# Side-chain swaps in a nanobody against a LysR family regulator

A helical glutamate, flanked by a second glutamate and a serine, marked the site studied here. The target was a LysR family transcriptional regulator from Gammaproteobacteria, possibly a single domain of it, and the binder was a 115-residue nanobody. Every structure and binding outcome below came from computation, and nothing was measured.

Target sequence: MLANLEVKWLYDVIALEESRSFTLAAKARNISQSSFSRRIQSLEASLGFSIFDRSANPLQLTNRGKIFVGYARNMLDDMDFQISRIKGLNNTTQKIRIDAAPSLSVLITAGDHRRLHRP

Starting nanobody: QVQLQESGGGLVQAGGSLRLSCAVSGILVSKNAMYWYRQAPGKQRELVAIIFRFNATVYADSAKGRFTISRDNTKNTVYLQMDNLKPEDTAVYYCNALYNGEDYWGQGTQVTVSS

A model of the two together, with the target as the first chain:
């Protein structure tokens, strides 16, 4: 169930929250509205809860949806941060490590971390 | 605190062009969706353009093909380039940001298109 969660669905859910419109979000994602709606439905089915209250006009998030969108945003931000760090290893590595060090002790030891901490 | 300040409005003849700017502080325009709205006298505020956090752009039908939203991450500034202006585009234009579930608005800048 969670193994079938797709990264593109995180972009979809954020586009829908930001535009507050299935039509505008589908345009932003470069797909048809019907395909976009199906992808949102697939995400909600995989999660086991609704993210959006479709009965509301304008469209609103459910309480669980607000929480999930926050997680989606954090996940994408962390992926962007880590990918940028990998791309810039020879010119920005020290600054990236300083920004991550206070909250991510696991990342500090990514090379040799496995011998320092066990779950 | 999040602050938005629009500039670049003014009087322009039909068919002309204008570029609005929105100087942003308190959030990064590179990490947040940014919006332009407008409100004509006696009408409801309407969406004009969105630039999504992932750089996709979307436009209202009335603006499509004539207006371009963009941002300069180094200046933390959002732009609305408006071409082929029509008298119907006369309105107060507002910059808007969504941050932590809350909307933030600028004071607006007047655009007047004479025929």
């Amino acid at each position: 169930m969670l193994a079938n969660l797709e990264v593109k669905w995180l972009y979809d859910v954020i586009a829908l929250e930001e535009s507050r419109s299935f039509t505008l979000a589908a345009k932003a994602r470069n797909i048809s509205q019907s395909s976009f709606s199906r992808r949102i439905q697939s995400l909600e089915a995989s999660l086991g809860f609704s993210i959006f209250d479709r009965s509301a006009n304008p469209l609103q998030l459910t309480n669980r949806g607000k929480i999930f969108v926050g997680y989606a945003r954090n996940m994408l931000d962390d992926m962007d941060f880590q990918i940028s760090r990998i791309k810039g290893l020879n010119n920005t590595t020290q600054k990236i490590r300083i920004d991550a060090a206070p909250s991510l002790s696991v990342l500090i030891t990514a090379g040799d971390h496995r011998r320092l901490h066990r779950p | 605190q999040v602050q938005l300040q629009e500039s670049g409005g003014g009087l322009v003849q039909a068919g002309g062009s204008l570029r609005l700017s929105c100087a942003v502080s308190g959030i990064l325009v590179s990490k947040n969706a940014m919006y332009w709205y407008r409100q004509a006298p006696g009408k409801q505020r309407e969406l004009v353009a969105i630039i999504f956090r992932f750089n996709a752009t979307v436009y209202a039908d009335s603006a499509k093909g004539r207006f371009t939203i963009s941002r300069d991450n180094t200046k933390n500034t959002v732009y609305l380039q408006m071409d082929n202006l029509k008298p119907e585009d006369t309105a107060v234009y507002y910059c808007n940001a969504l941050y932590n579930g809350e909307d933030y608005w600028g004071q607006g800048t007047q655009v007047t298109v004479s025929s």

Numbering runs sequentially along each chain and follows no antibody scheme. In the starting model, the binder's CDR1 loop met that glutamate, target Glu18. CDR2 lay across the target's Tyr11, Ala15, Ser19, Leu24 and Ala28, while CDR3 reached target Arg20. All swaps were made in the binder, each variant being built on and compared with the best design so far.

## 1. Ala56Arg + Asp103Ser

This variant was predicted to bind far worse and was dropped. Ala56 in CDR2 had rested against target Ala28, and Asp103 in CDR3 had formed a salt bridge with target Arg20. The variant could not be placed reliably, so added bulk and lost charge remained inseparable as explanations.

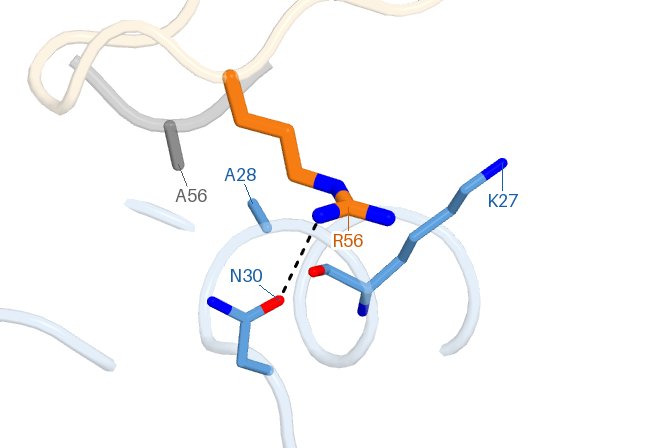
Ala56Arg near target Lys27, Ala28 and Asn30, with the old side chain in gray, the new one in orange and target residues in blue. Each close-up shows one of several predicted models, with close polar atoms joined by dashes; the text goes by what most predictions agree on, which may be fewer bonds.

## 2. Phe54Tyr

Phe54Tyr ranked far lower and was not kept. The CDR2 phenylalanine had touched the target's Tyr11, Ala15 and Arg29, whereas the tyrosine variant gave no dependable binding geometry. The added hydroxyl may have lacked room or a hydrogen-bond partner.

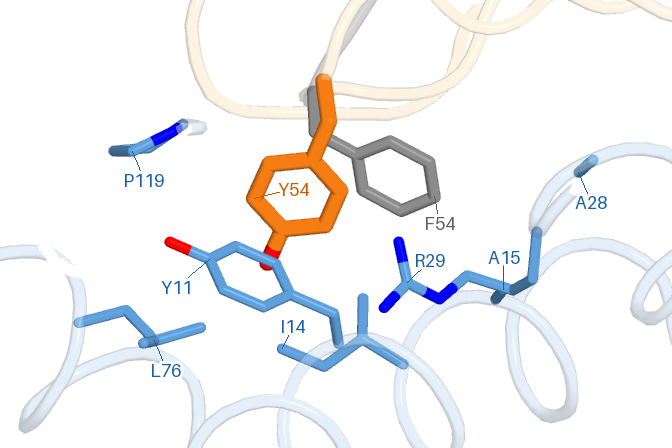
Phe54Tyr among target Tyr11, Ala15, Ala28 and Arg29.

## 3. Val58Ile

The CDR2 swap Val58Ile was predicted to be deleterious and was discarded. Valine had contacted target Leu24, Lys27 and Ala28, but isoleucine lost Leu24. Binder Tyr35 also lost its packing against target Glu18, as did binder Ile50 against target Ser19, suggesting that the extra carbon disturbed a close fit.

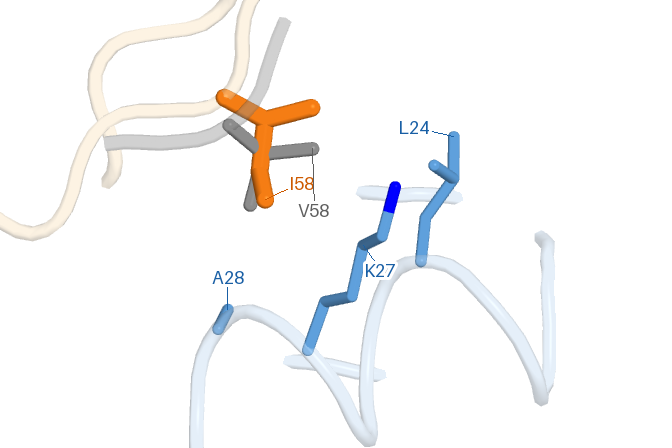
Val58Ile beside target Leu24, Lys27 and Ala28.

## 4. Ile50Val

Ile50Val came out far behind in the prediction, so isoleucine stayed. This CDR2 residue had leaned on target Ser19, and with valine the binder's position became uncertain. The shorter side chain may have left a gap.

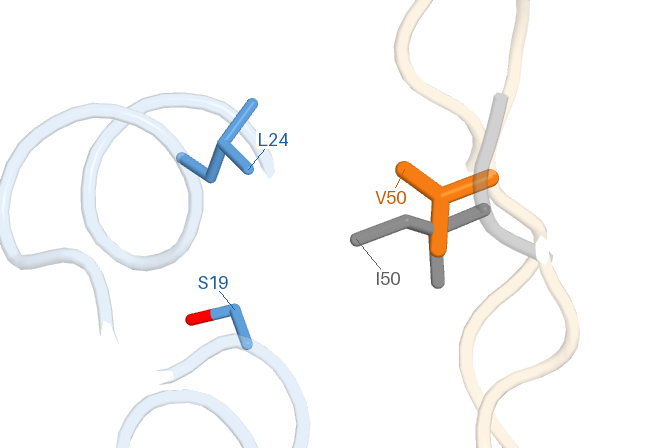
Ile50Val near target Ser19 and Leu24.

## 5. Ala33Lys

With Ala33Lys, the binder was predicted to bind far worse, and the swap was rejected. Ala33 in CDR1 had sat against target Glu18. Although lysine can pair with glutamate, no reliable complex emerged, perhaps because there was too little room for a long side chain.

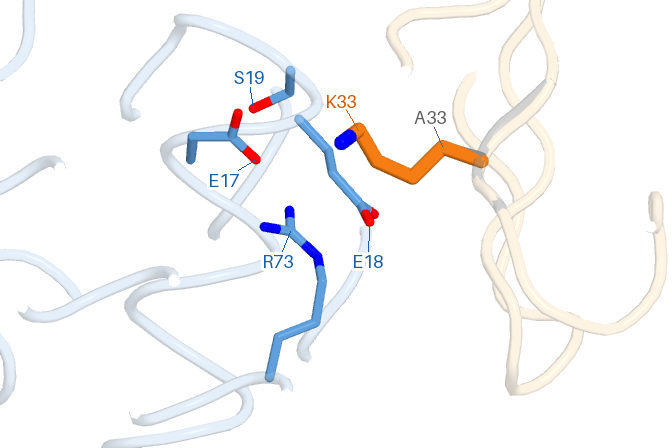
Ala33Lys, laid onto the earlier design's pose, near target Glu17, Glu18, Ser19 and Arg73.

## 6. Phe52Tyr + Thr57Ser

These CDR2 swaps ranked lower and were set aside. Phe52 had nestled among target Ala15, Glu18, Ser19 and Ala28, while Thr57 had made no consistent target contact. The variant's placement was uncertain. A hydroxyl on the closely surrounded ring was the likelier cause, but neither swap was tested alone.

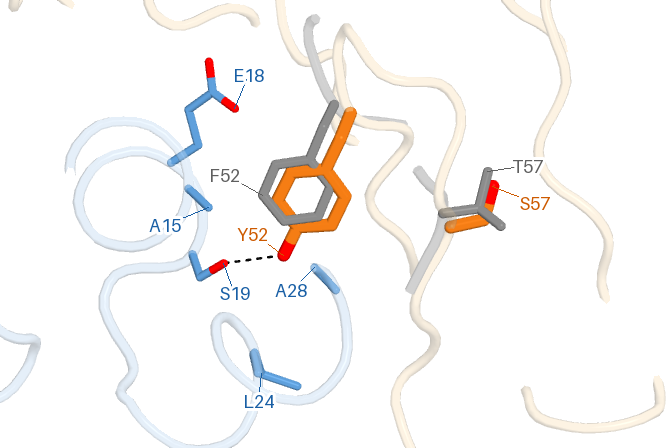
Phe52Tyr + Thr57Ser with target Ala15, Glu18, Ser19, Leu24 and Ala28.

## 7. Tyr35Arg

Tyr35Arg was predicted to bind better and became the best design so far. In CDR1, arginine retained tyrosine's hydrogen bond to the backbone of target Glu18 but not its packing there. Binder Arg53 and Leu98 both gained contact with Glu18. That closer fit, and a positive charge near the target's glutamates, may have outweighed the new proximity to the like-charged target Arg20.

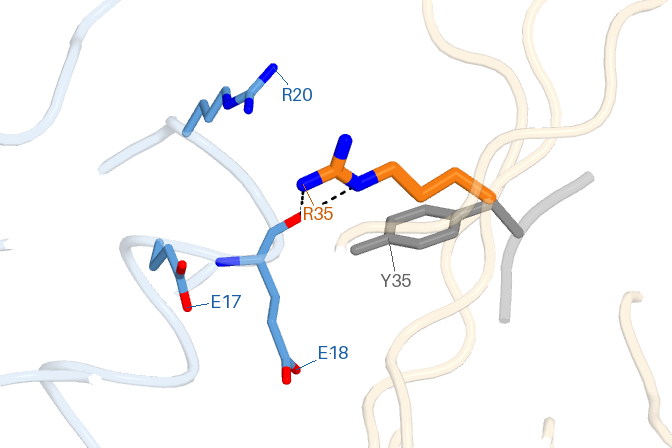
Tyr35Arg beside target Glu17, Glu18 and Arg20.

## 8. Ile50Val + Leu98Met

The pair ranked far lower and was dropped. Ile50 had touched target Ser19, and Leu98 in CDR3 had lain against target Glu17 and Glu18; the new contacts could not be modelled with confidence. Ile50Val had already been strongly unfavorable alone, so little could be inferred about methionine.

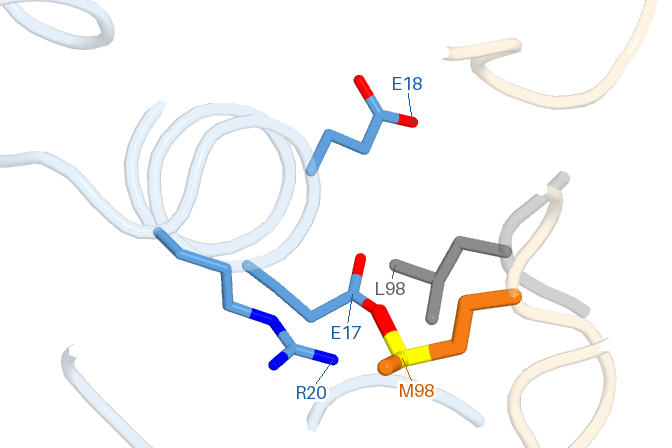
Leu98Met near target Glu17, Glu18 and Arg20.

## 9. Arg35Tyr + Ala56Pro

This combination came out behind in the prediction, and Arg35 and Ala56 were retained. Tyr35 kept the hydrogen bond to target Glu18's backbone, but Pro56 only grazed target Ala28.

Other contacts shifted. Binder Leu47 reached target Leu24, Phe54 reached target Asp77, and Asn55 hydrogen-bonded to the backbone of target Tyr11. Meanwhile, binder Phe52 lost target Ala15 and Ser19, and Arg53 lost target Ile14. Proline may have reshaped CDR2, although undoing the favorable Tyr35Arg could also explain the decline.

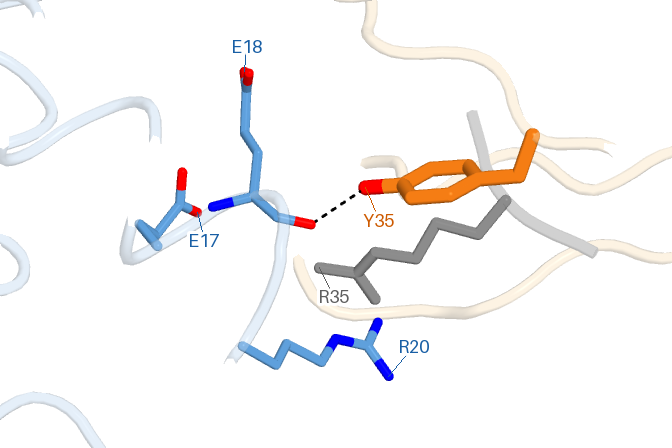
Arg35Tyr beside target Glu17, Glu18 and Arg20.

## 10. Asp103Leu

Asp103Leu was predicted to bind worse and was not kept. The salt bridge to target Arg20 vanished, and leucine found no lasting contact in its place. Binder Leu98 also lost target Glu18. Binder Arg35 was no longer near Arg20, but any relief from repulsion apparently did not compensate.

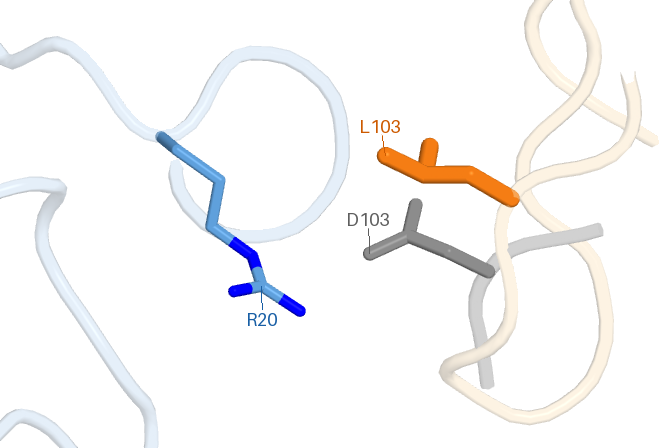
Asp103Leu next to target Arg20.

## 11. Phe52Tyr + Asp103Gln

Together, these swaps were predicted to be strongly deleterious, and both were discarded. They added a hydroxyl to the ring lying against target Ala15, Glu18, Ser19 and Ala28, and neutralized the partner of target Arg20. No trustworthy placement resulted, and either change could have contributed.

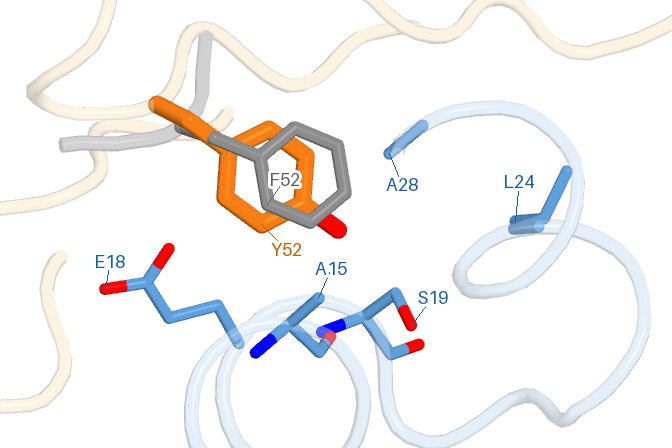
Phe52Tyr, laid onto the earlier design's pose, among target Ala15, Glu18, Ser19, Leu24 and Ala28.

## 12. Ala33Gly + Arg53Val

This variant ranked higher and was carried forward. Where Ala33 had simply touched target Glu18, Gly33 hydrogen-bonded to it through the binder's backbone. In CDR2, Val53 kept arginine's backbone hydrogen bond and packing with Glu18. It gave up contact with target Ile14 and Arg73 and a salt bridge to target Asp77, and binder Leu98 lost Glu18.

Removing the methyl at position 33 may have let Glu18 approach the backbone, and removing Arg53 may have relieved repulsion from target Arg73. Neither swap could be credited alone.

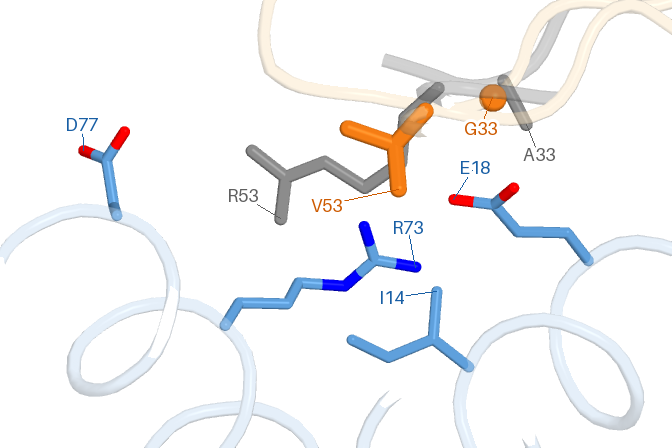
Ala33Gly + Arg53Val with target Ile14, Glu18, Arg73 and Asp77.

## 13. Lys31His + Ala56Phe

The prediction put this pair far behind, and it was rejected. Lys31 in CDR1 had by then formed a salt bridge with target Asp77, whereas the shorter, mostly neutral histidine only brushed Asp77 and Arg73. Phe56 still touched target Ala28, but binder Phe54 lost target Arg29 and binder Val58 lost target Lys27. The missing charge, crowding in CDR2, or both could have been responsible.

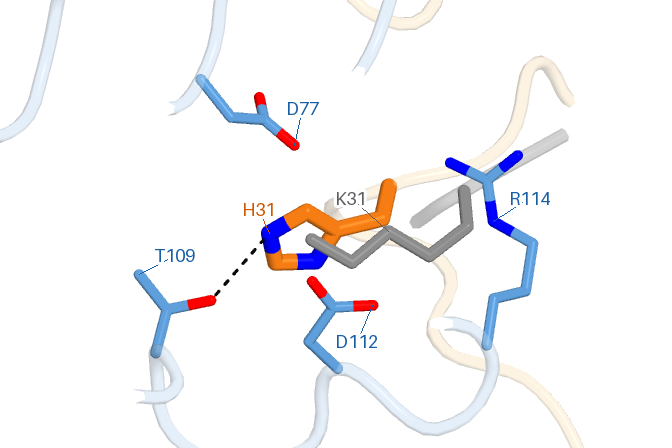
Lys31His near target Asp77, Thr109, Asp112 and Arg114.

## 14. Phe54Gln

Phe54Gln was predicted to bind far worse, so phenylalanine remained. The ring had spanned target Tyr11, Ala15, Ala28 and Arg29, but glutamine reached only Tyr11. Binder Val58 also lost target Lys27 and Ala28. Taken with the tyrosine result, this suggested a need for a large, wholly nonpolar side chain.

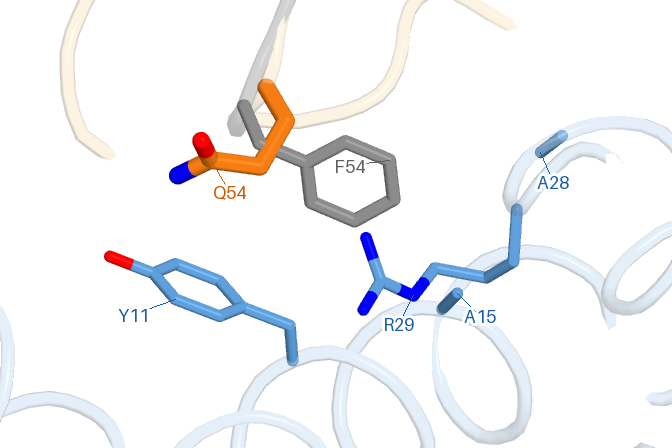
Phe54Gln among target Tyr11, Ala15, Ala28 and Arg29.

## 15. Val53Ala

Val53Ala was predicted to be about neutral, and valine was retained. Alanine no longer packed against target Glu18 but preserved the backbone hydrogen bond to it. The main chain therefore seemed to matter more here than valine's extra methyl groups.

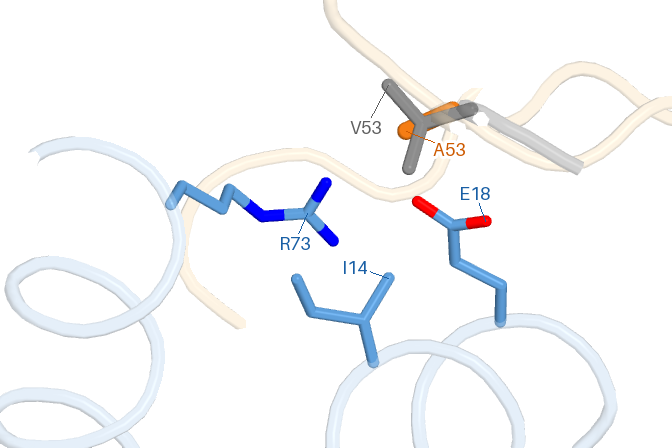
Val53Ala near target Ile14, Glu18 and Arg73.

## 16. Gly101Ser

Gly101Ser came out ahead in the prediction and was adopted. Gly101 in CDR3 had scarcely reached target Glu17, whereas serine hydrogen-bonded to it and touched target Lys66. Binder Leu98 also regained target Glu18. A small hydroxyl side chain suits a neighboring carboxylate and may have steadied the loop.

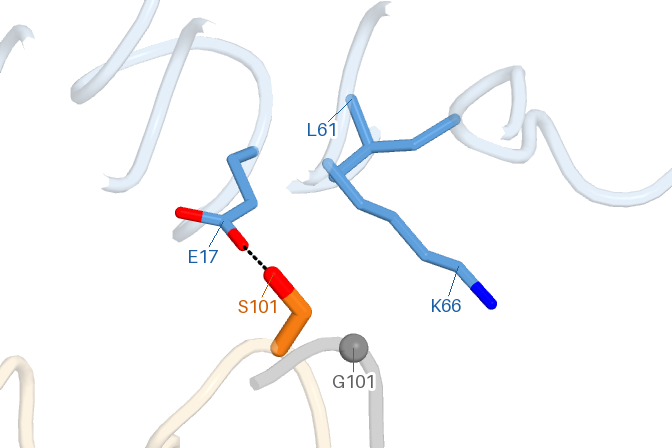
Gly101Ser with target Glu17, Leu61 and Lys66.

## The best design

The best design overall carried Ala33Gly + Tyr35Arg + Arg53Val + Gly101Ser. It was predicted to bind far better than the starting nanobody, and its interface was modelled with confidence.

Final sequence: QVQLQESGGGLVQAGGSLRLSCAVSGILVSKNGMRWYRQAPGKQRELVAIIFVFNATVYADSAKGRFTISRDNTKNTVYLQMDNLKPEDTAVYYCNALYNSEDYWGQGTQVTVSS

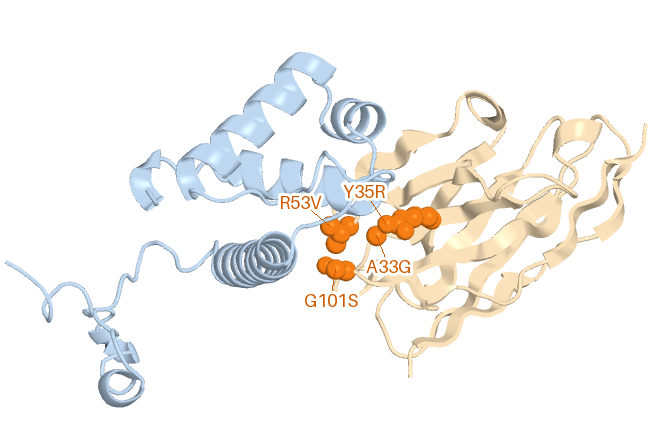
The whole final complex, with the target in pale blue, the binder in pale orange and the side chains that differ from the start as orange spheres.

## What the target wants from a binder

The predictions favored surrounding target Glu18 with hydrogen bonds, from the backbones of binder residues 33 and 53 and from Arg35. Small residues suited this arrangement: glycine at 33, and valine or alanine at 53. Binder Leu98 lay against both target glutamates, and Ser101 supplied a hydrogen bond to Glu17.

In CDR2, they favored closely fitted nonpolar side chains: Ile50 at target Ser19, Phe52 and Phe54 around target Ala15 and Ala28, and Val58 at target Leu24. Alanine was preferred at 56, although its replacements were only tested alongside other swaps. The preferred charged partners were binder Asp103 for target Arg20 and, on less direct evidence, binder Lys31 for target Asp77.

The predictions argued against lysine at 33, polar groups at 54 and probably 52, shortening Ile50, enlarging Val58, and removing the negative charge at 103.